Side-chain choices for an antibody against a DUF2336 protein

The target is a DUF2336 domain-containing protein from Mesorhizobium. Its site is mostly helical, with short loop segments, and mixes nonpolar patches with charged side chains, chiefly glutamates.

Target sequence: MAVEQDDDDQDLEDDDLTPEQKAEKTHQELSDGADRALNRWAEAQPVEVQQAVVDTFAETGIIDFEAAGVDQLEAQVVEAAFTQRLVRSVLAPVGLTLESWSEHIDEAELSEFRRAVVRGDWALLTRHAQAAAKMRLDLGI

Starting antibody Fv: VH: QVQLVQSGAEVKKPGASVKVSCKASGYKFGFNFMHWVRQAPGQGLEWMGYILPKHGETKYNEKFRGKATMTSDTSASTAYMELSSLRSDDTAVYYCARSVIHYTPFNYWGQGTTVTVSS VL: DIVMTQSPSTLSASVGDRVTITCKASQDIYVFAAWYQQKPGKAPKLLISDADELASGVPSRFSGSGSGTEFTLTISSLQPDDFATYFCQQTLSSTRTFGQGTKLEIK

Structure prediction before any mutation:
Amino acid sequence: MAVEQDDDDQDLEDDDLTPEQKAEKTHQELSDGADRALNRWAEAQPVEVQQAVVDTFAETGIIDFEAAGVDQLEAQVVEAAFTQRLVRSVLAPVGLTLESWSEHIDEAELSEFRRAVVRGDWALLTRHAQAAAKMRLDLGI
Amino acid sequence: QVQLVQSGAEVKKPGASVKVSCKASGYKFGFNFMHWVRQAPGQGLEWMGYILPKHGETKYNEKFRGKATMTSDTSASTAYMELSSLRSDDTAVYYCARSVIHYTPFNYWGQGTTVTVSS
Amino acid sequence: DIVMTQSPSTLSASVGDRVTITCKASQDIYVFAAWYQQKPGKAPKLLISDADELASGVPSRFSGSGSGTEFTLTISSLQPDDFATYFCQQTLSSTRTFGQGTKLEIK
Repeated sequence: MAVEQDDDDQDLEDDDLTPEQKAEKTHQELSDGADRALNRWAEAQPVEVQQAVVDTFAETGIIDFEAAGVDQLEAQVVEAAFTQRLVRSVLAPVGLTLESWSEHIDEAELSEFRRAVVRGDWALLTRHAQAAAKMRLDLGI
Repeated sequence: QVQLVQSGAEVKKPGASVKVSCKASGYKFGFNFMHWVRQAPGQGLEWMGYILPKHGETKYNEKFRGKATMTSDTSASTAYMELSSLRSDDTAVYYCARSVIHYTPFNYWGQGTTVTVSS
Repeated sequence: DIVMTQSPSTLSASVGDRVTITCKASQDIYVFAAWYQQKPGKAPKLLISDADELASGVPSRFSGSGSGTEFTLTISSLQPDDFATYFCQQTLSSTRTFGQGTKLEIK
């Protein structure tokens, strides 16, 4: 009902947006949806299931969909949304790409970053990206 | 500078097998996904599967399950794809391609390996 | 599998023209589409990620747009180097699928 009552405002908002602004709005909505999906999963699953799935994901980067009790495509949407957040919100602001940033990550750090994403600690990834960007600047790369 | 260098062209008879290699350099080979893509003459691109070399995890397009076998040798920074029981319709160019994560785009490609299967 | 359907199959155009190639997905893939350029005898080259993100080193005359089920690649002012075959790809599912390709030919 509130959405319908604000129909004209939302239409004007969309009509006023550039293609770049529309794309950013879409990415933000996808990112927010991924947060909600992760929270719903954590509320629905026993702690033991959560721990096992997170441990496998942190070590391998792969989600055990059967153990997690999730549809594969739905889980892939969440992974893609968080990856997009990483690229657009964490890496791009400091001039990094996924590839250039990966040059500064060892296996233990990658495992730690995956756990951080699951618990919502994006500040950890941001601090690392800023440090990696500074190192590249200092090295002239 | 990331490079993927594939083995040379192969000519095979029906029923034989072939193993195509893809040697990687310029990145941490074990941590990125290596994909294989087929392109039959005059046709489009067809994804065959991937391997994650660090753990040996694979995923196959169901069309190629039992036909293709993907392996890797981390010490040689090389991915392999073996095709068994070759038929004339396996004639194609086979590419290796890299992604950072198993669902990101393919940002680097090998030069392709032409496999020709003829009587 | 997610089916990607490109149109047109062949496109004839002149240097300086603006061209648009479209790709339709069989289901919602949000923004998770990529575009590749392939020249005869060469491997594909990544142009666009996530519907609208230009890959490193790709000229600004290339752009992408779209979300949901419909995506476009636009070349704003065609150059001689742009005559090639173009493929879209869905990147939502790890079971990757490509469009059938669009061959861009000189008129």

All structures and binding outcomes here come from a prediction model, and none is measured in an assay. Numbering is sequential along each chain. Antibody residues are marked VH or VL, and unmarked residues are the target's.

At the start, VL Tyr30, VL Phe32 and VL Leu92 cover a nonpolar patch formed by Leu30, Val77 and Ala80. Salt bridges join VH Lys54 to Glu107, VH Arg98 to Glu99 and VL Glu53 to Arg88. Each mutant is compared with the parent sequence, meaning the best design so far.

The mutant carrying VH H55T and VH T104K ranks worse. In the parent sequence, VH His55 in CDR-H2 rests on Thr60, while VH Thr104 in CDR-H3 only grazes Thr83 and Leu98. The mutant cannot be placed reliably on the target, so its contacts do not explain the loss.

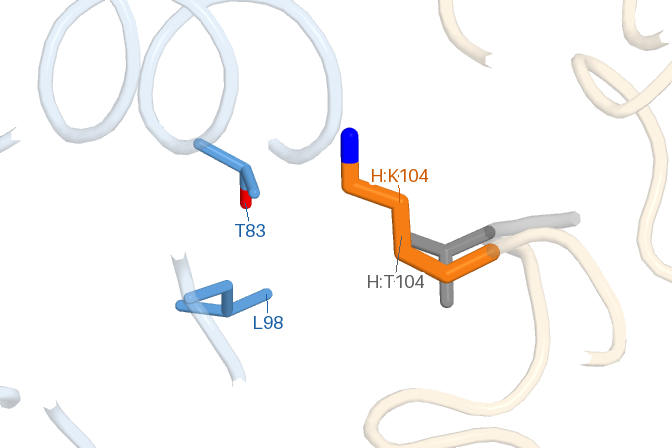
VH T104K, with the old side chain in gray, the new one in orange, and target Thr83 and Leu98 in blue. These views use one predicted model apiece and draw its polar contacts as dashes; a bond that most other predictions lack is treated as absent in the text.

With VL F32Y, predicted affinity decreases. VL Phe32, in CDR-L1, lies against Leu30 and Ala80. Tyrosine adds only a hydroxyl, which may be costly to bury on this nonpolar surface, although there is no dependable model of the mutant complex to confirm it.

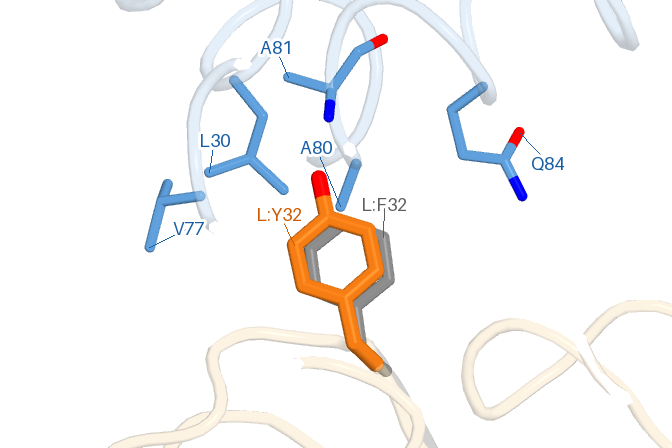
VL F32Y with target Leu30, Val77, Ala80, Ala81 and Gln84.

Combining VL F32A with VL E53I gives a far lower predicted affinity. Alanine lacks the ring that covers Leu30 and Ala80, and isoleucine in CDR-L2 cannot form the salt bridge to Arg88. Either loss could matter, and the new binding geometry is uncertain.

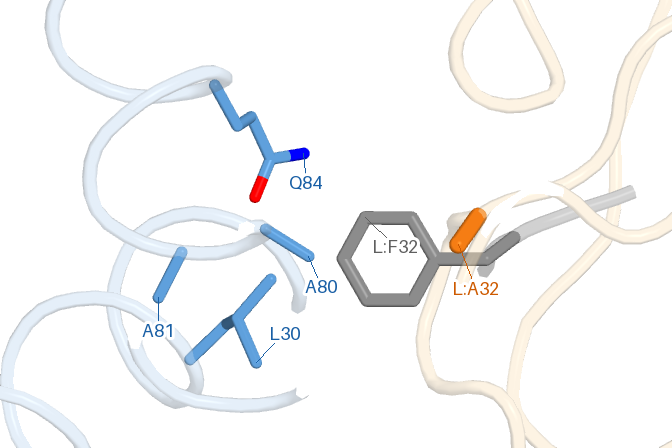
VL F32A with target Leu30, Ala80, Ala81 and Gln84.

VH K54L ranks about the same, so the parent sequence stays. This CDR-H2 position trades its salt bridge with Glu107 for packing against the same residue, and VH Phe31 gains contact with Asp106. The added packing may offset the lost charge pair.

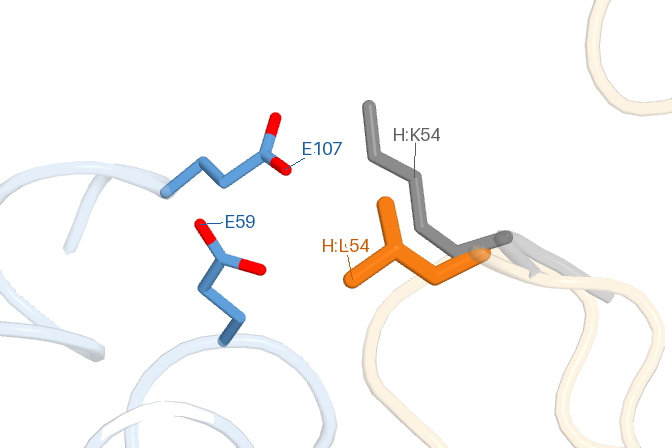
VH K54L with target Glu59 and Glu107.

The pair VL Y30W and VL F32M ranks far worse. The original CDR-L1 rings share Leu30, with VL Tyr30 also reaching Val77 and VL Phe32 reaching Ala80. A bulkier ring and a flexible chain may fit this patch poorly, but the prediction settles on no clear arrangement.

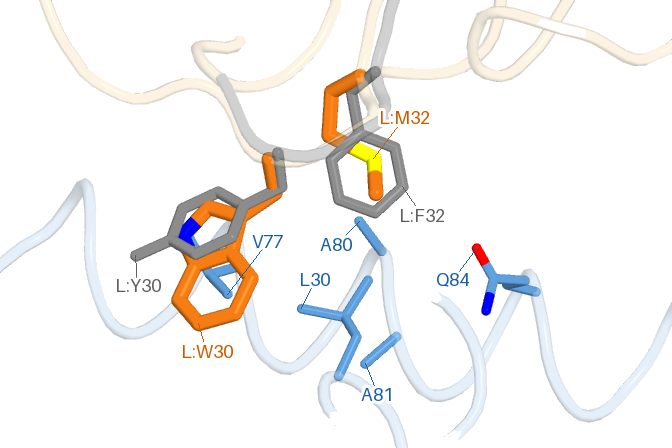
VL Y30W and VL F32M with target Leu30, Val77 and Ala80.

For VH K54D with VL L92F, predicted affinity decreases sharply. Aspartate puts a negative charge where lysine pairs with Glu107, and phenylalanine enlarges the CDR-L3 residue touching Val77. Repulsion and crowding are both plausible, though the modelled complex is too uncertain to show either.

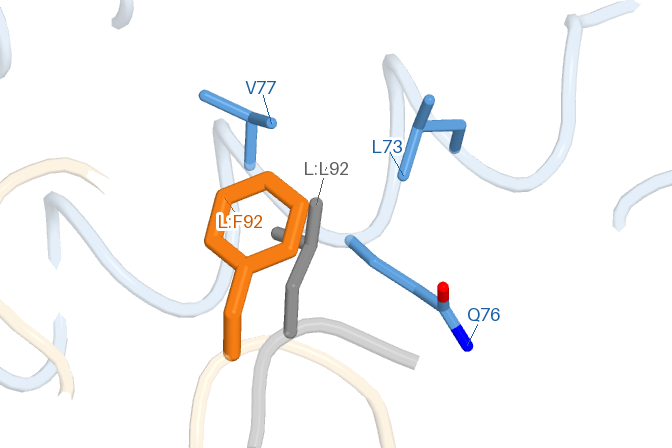
VL L92F with target Leu73, Gln76 and Val77.

VH Y103L ranks better and becomes the parent sequence. The CDR-H3 tyrosine contacts Glu79, Ala80 and Thr83, with hydrogen bonds to Thr83 and the Glu79 backbone. Leucine keeps only the packing on Glu79, while VL Ser93 gains a hydrogen bond to Gln76. Perhaps the smaller residue lets the neighbouring loops settle better. Fewer contacts at one position need not mean a poorer design.

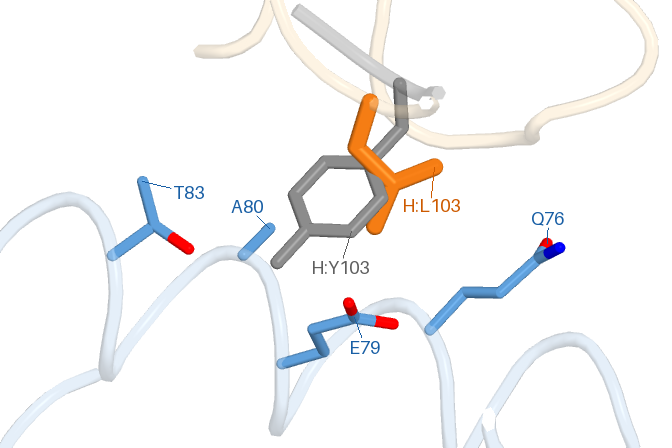
VH Y103L with target Gln76, Glu79, Ala80 and Thr83.

VL S94T leaves predicted affinity essentially unchanged and is not kept. Serine and threonine both carry a hydroxyl, and both hydrogen-bond to Gln76 from CDR-L3. Elsewhere, VH Leu103 gains contact with Ala80 and VL Asp50 loses a hydrogen bond to Gln84.

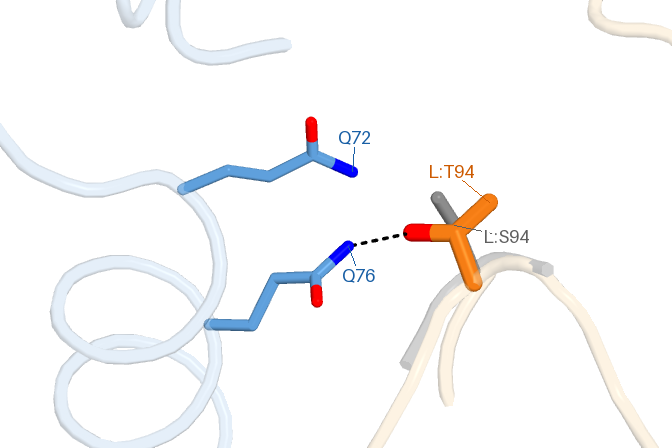
VL S94T with target Gln72 and Gln76.

With VH F31V, predicted affinity increases, and the edit is carried forward. Phenylalanine at this CDR-H1 position lies against Glu107, whereas valine touches both Glu107 and Leu110. The added nonpolar contact may explain the gain, which comes despite the loss of the bond between VL Asp50 and Gln84.

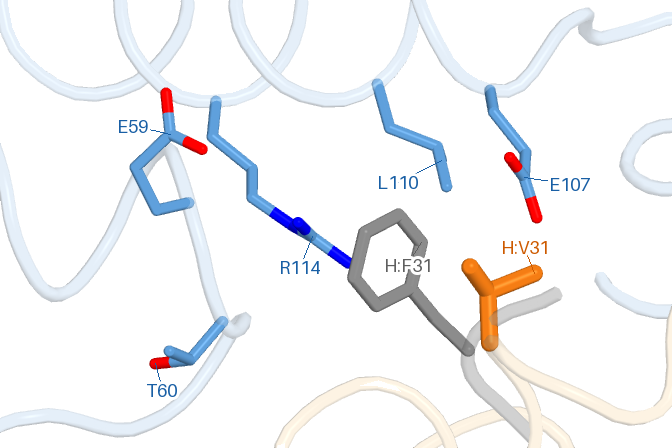
VH F31V with target Glu59, Thr60, Glu107, Leu110 and Arg114.

The mutant with VH L52R and VL F32R ranks far worse. In the parent sequence, VH Leu52 sits on Thr60 and VL Phe32 on Leu30, Ala80 and Gln84. The antibody now shifts, leaving VH Arg52 brushing Met135 and Asp138, and VL Arg32 brushing Ser102 and Glu103. CDR-H2 contacts with Glu59, Thr60 and Ile62 are lost, suggesting that the original fit cannot accommodate at least one of these long, charged side chains.

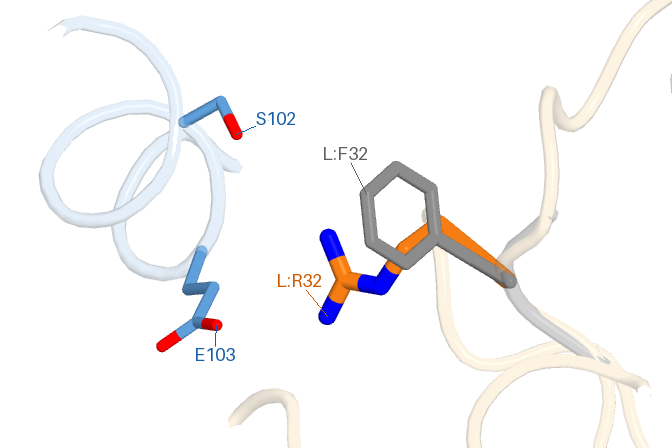
VL F32R with target Ser102 and Glu103, the old binder laid onto the new pose.

Predicted affinity is higher with VH V100L and VH L103N, and both enter the parent sequence. In CDR-H3, VH Leu100 touches Leu98 and Glu99 as valine does, while VH Asn103 hardly reaches Glu79. VH Leu52 gains Ile62, but VH Ile101 loses Thr83 and VH Tyr108 loses its bond and packing with Glu99. Leucine may fill the space by Leu98 better, yet the contacts give no clear explanation and neither edit is isolated.

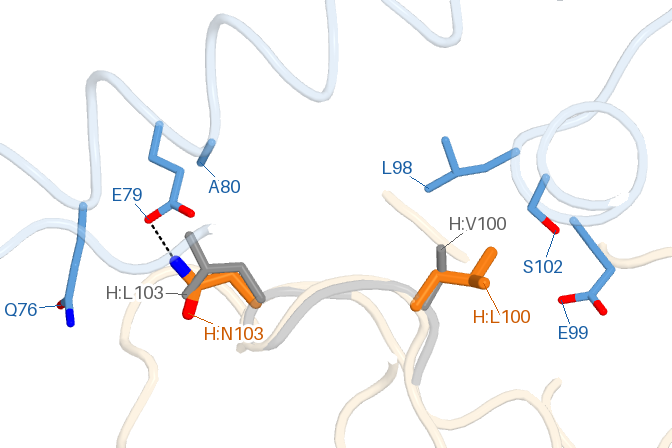
VH V100L and VH L103N with target Glu79, Leu98, Glu99 and Ser102.

Together, VH V31I and VH L100Y rank far worse. Isoleucine keeps Glu107 but loses Leu110, and tyrosine keeps Leu98 while exchanging Glu99 for Ser102. VH Asn107 also loses its hydrogen bond to Glu99, and VH Leu52 leaves Ile62. Both edits add bulk, so one or both positions may have a size limit.

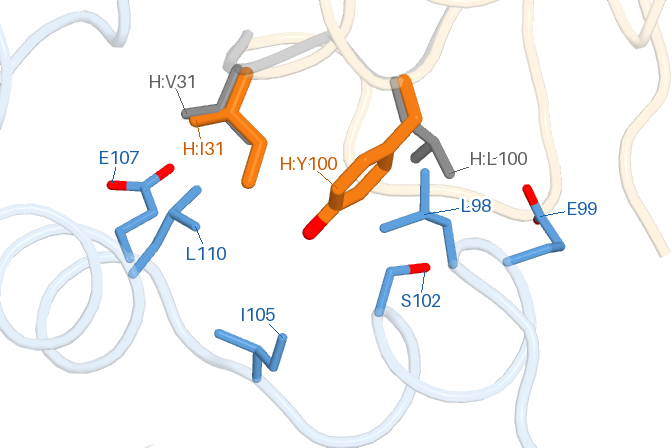
VH V31I and VH L100Y with target Leu98, Glu99, Ser102, Glu107 and Leu110.

Predicted affinity is lower for VH L100Q with VL F32L. Glutamine retains the packing on Leu98 and Glu99 and adds hydrogen bonds to their backbones and to Ser102. VL Leu32 holds Ala80 and Gln84 but misses Leu30, while VL Ser67 gains Thr26. The lost Leu30 contact may be responsible, or the new bonds may fail to repay the cost of stripping water from glutamine.

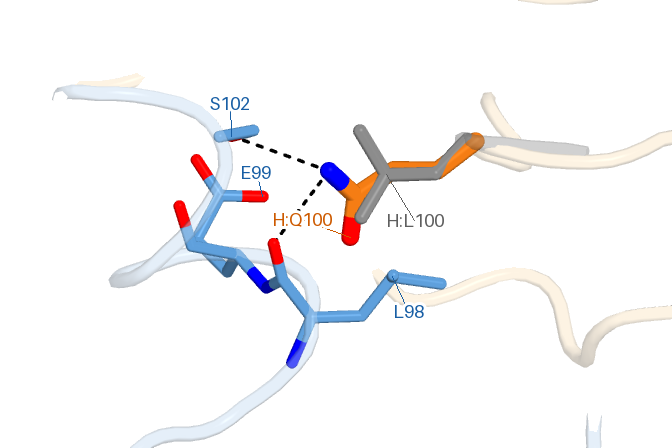
VH L100Q with target Leu98, Glu99 and Ser102.

VH H55A ranks about level with the parent sequence and is set aside. Alanine still touches Thr60 but gives up histidine's packing and backbone hydrogen bond with Glu59. A salt bridge from VH Lys54 to Glu59 also goes, while VH Lys28 gains a bond to the Ser102 backbone. The Glu59 contacts therefore seem dispensable or readily offset.

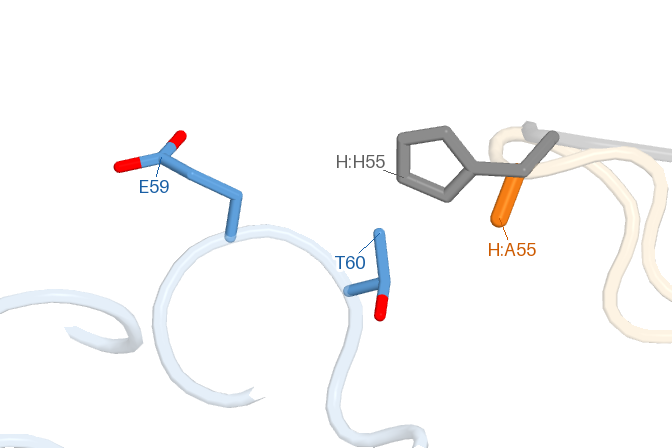
VH H55A with target Glu59 and Thr60.

With VL S94E, predicted affinity hardly moves, and the parent sequence is retained. The longer side chain hydrogen-bonds to Gln72 instead of Gln76, and VH Ile101 gains contact with Leu98. Swapping one glutamine partner for another looks like an even trade.

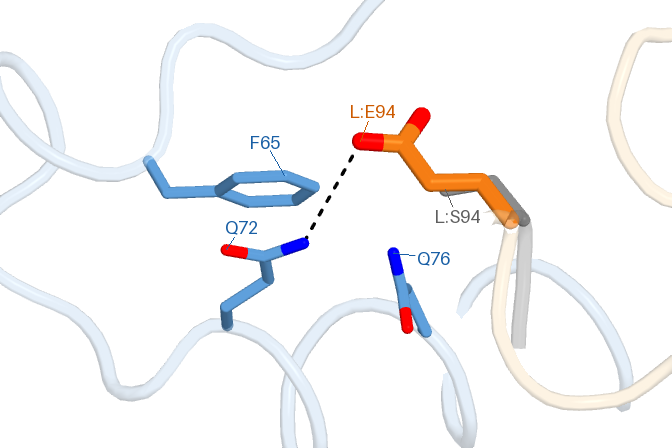
VL S94E with target Phe65, Gln72 and Gln76.

VH Y108E ranks worse. This CDR-H3 tyrosine only skims Glu99 in the parent sequence, but glutamate brings a like charge close to it. VH Asn107 loses its hydrogen bond to Glu99, although VH Lys28 gains one to the Ser102 backbone. Repulsion is the likely cause, so even a marginal position can matter through its charge.

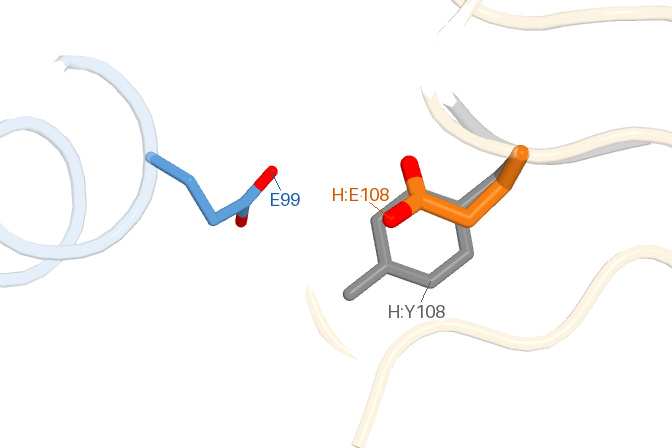
VH Y108E with target Glu99.

For VH E57I with VH N103L, predicted affinity increases, and both edits are kept. In CDR-H2, glutamate on Ile62 gives way to isoleucine on Thr60. The restored leucine lies against Gln76, Glu79 and Ala80, where asparagine scarcely makes contact. VH Ile101 gains Thr83 and Leu98, VH Leu100 trades Glu99 for Ser102, and VH Leu52 loses Ile62. Better packing and less negative charge near an acidic surface may both help, but their shares cannot be separated.

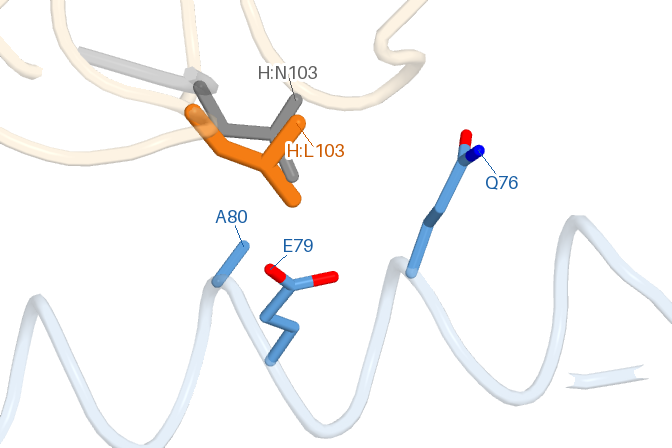
VH N103L with target Gln76, Glu79 and Ala80.

This mutant is the best of the series and ranks far better than the start, with a confidently predicted interface. It carries VH F31V, E57I, V100L and Y103L, and VL is unchanged.

Final sequence: VH: QVQLVQSGAEVKKPGASVKVSCKASGYKFGVNFMHWVRQAPGQGLEWMGYILPKHGITKYNEKFRGKATMTSDTSASTAYMELSSLRSDDTAVYYCARSLIHLTPFNYWGQGTTVTVSS VL: DIVMTQSPSTLSASVGDRVTITCKASQDIYVFAAWYQQKPGKAPKLLISDADELASGVPSRFSGSGSGTEFTLTISSLQPDDFATYFCQQTLSSTRTFGQGTKLEIK

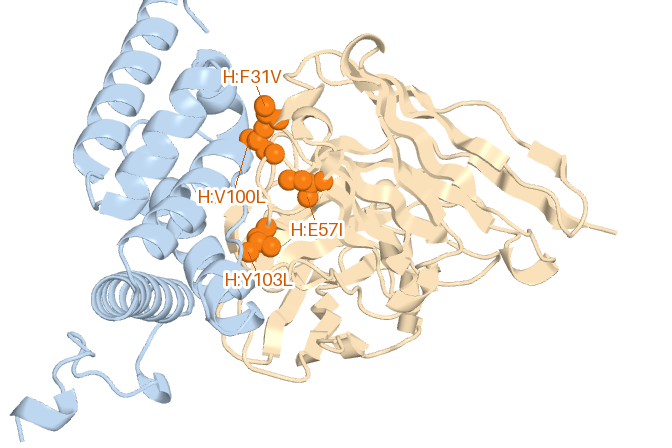
The whole final complex, with the target in pale blue, the binder in pale orange and side chains that differ from the start as orange spheres.

Against this target, the predictions favor keeping VL Tyr30, VL Phe32 and VL Leu92 over the nonpolar patch of Leu30, Val77 and Ala80. Every mutant replacing VL Phe32 ranks worse, although only tyrosine is tested alone. In VH they favor moderately sized aliphatic side chains: valine at 31 against Glu107 and Leu110, leucine at 103 against Glu79 and, on the evidence of paired edits only, leucine at 100 against Leu98 and isoleucine at 57 against Thr60.

Around this packing, the favored design pairs VH Arg98 and VH Asn107 with Glu99, and VL Glu53 with Arg88. There is room for leucine at VH 54, alanine at VH 55, and threonine or glutamate at VL 94. The predictions disfavor a negative charge beside Glu99, arginines together at VH 52 and VL 32, and added bulk at VH 31 and 100 together. Overall, they appear to reward a close nonpolar fit and compatible charge more than extra hydrogen bonds.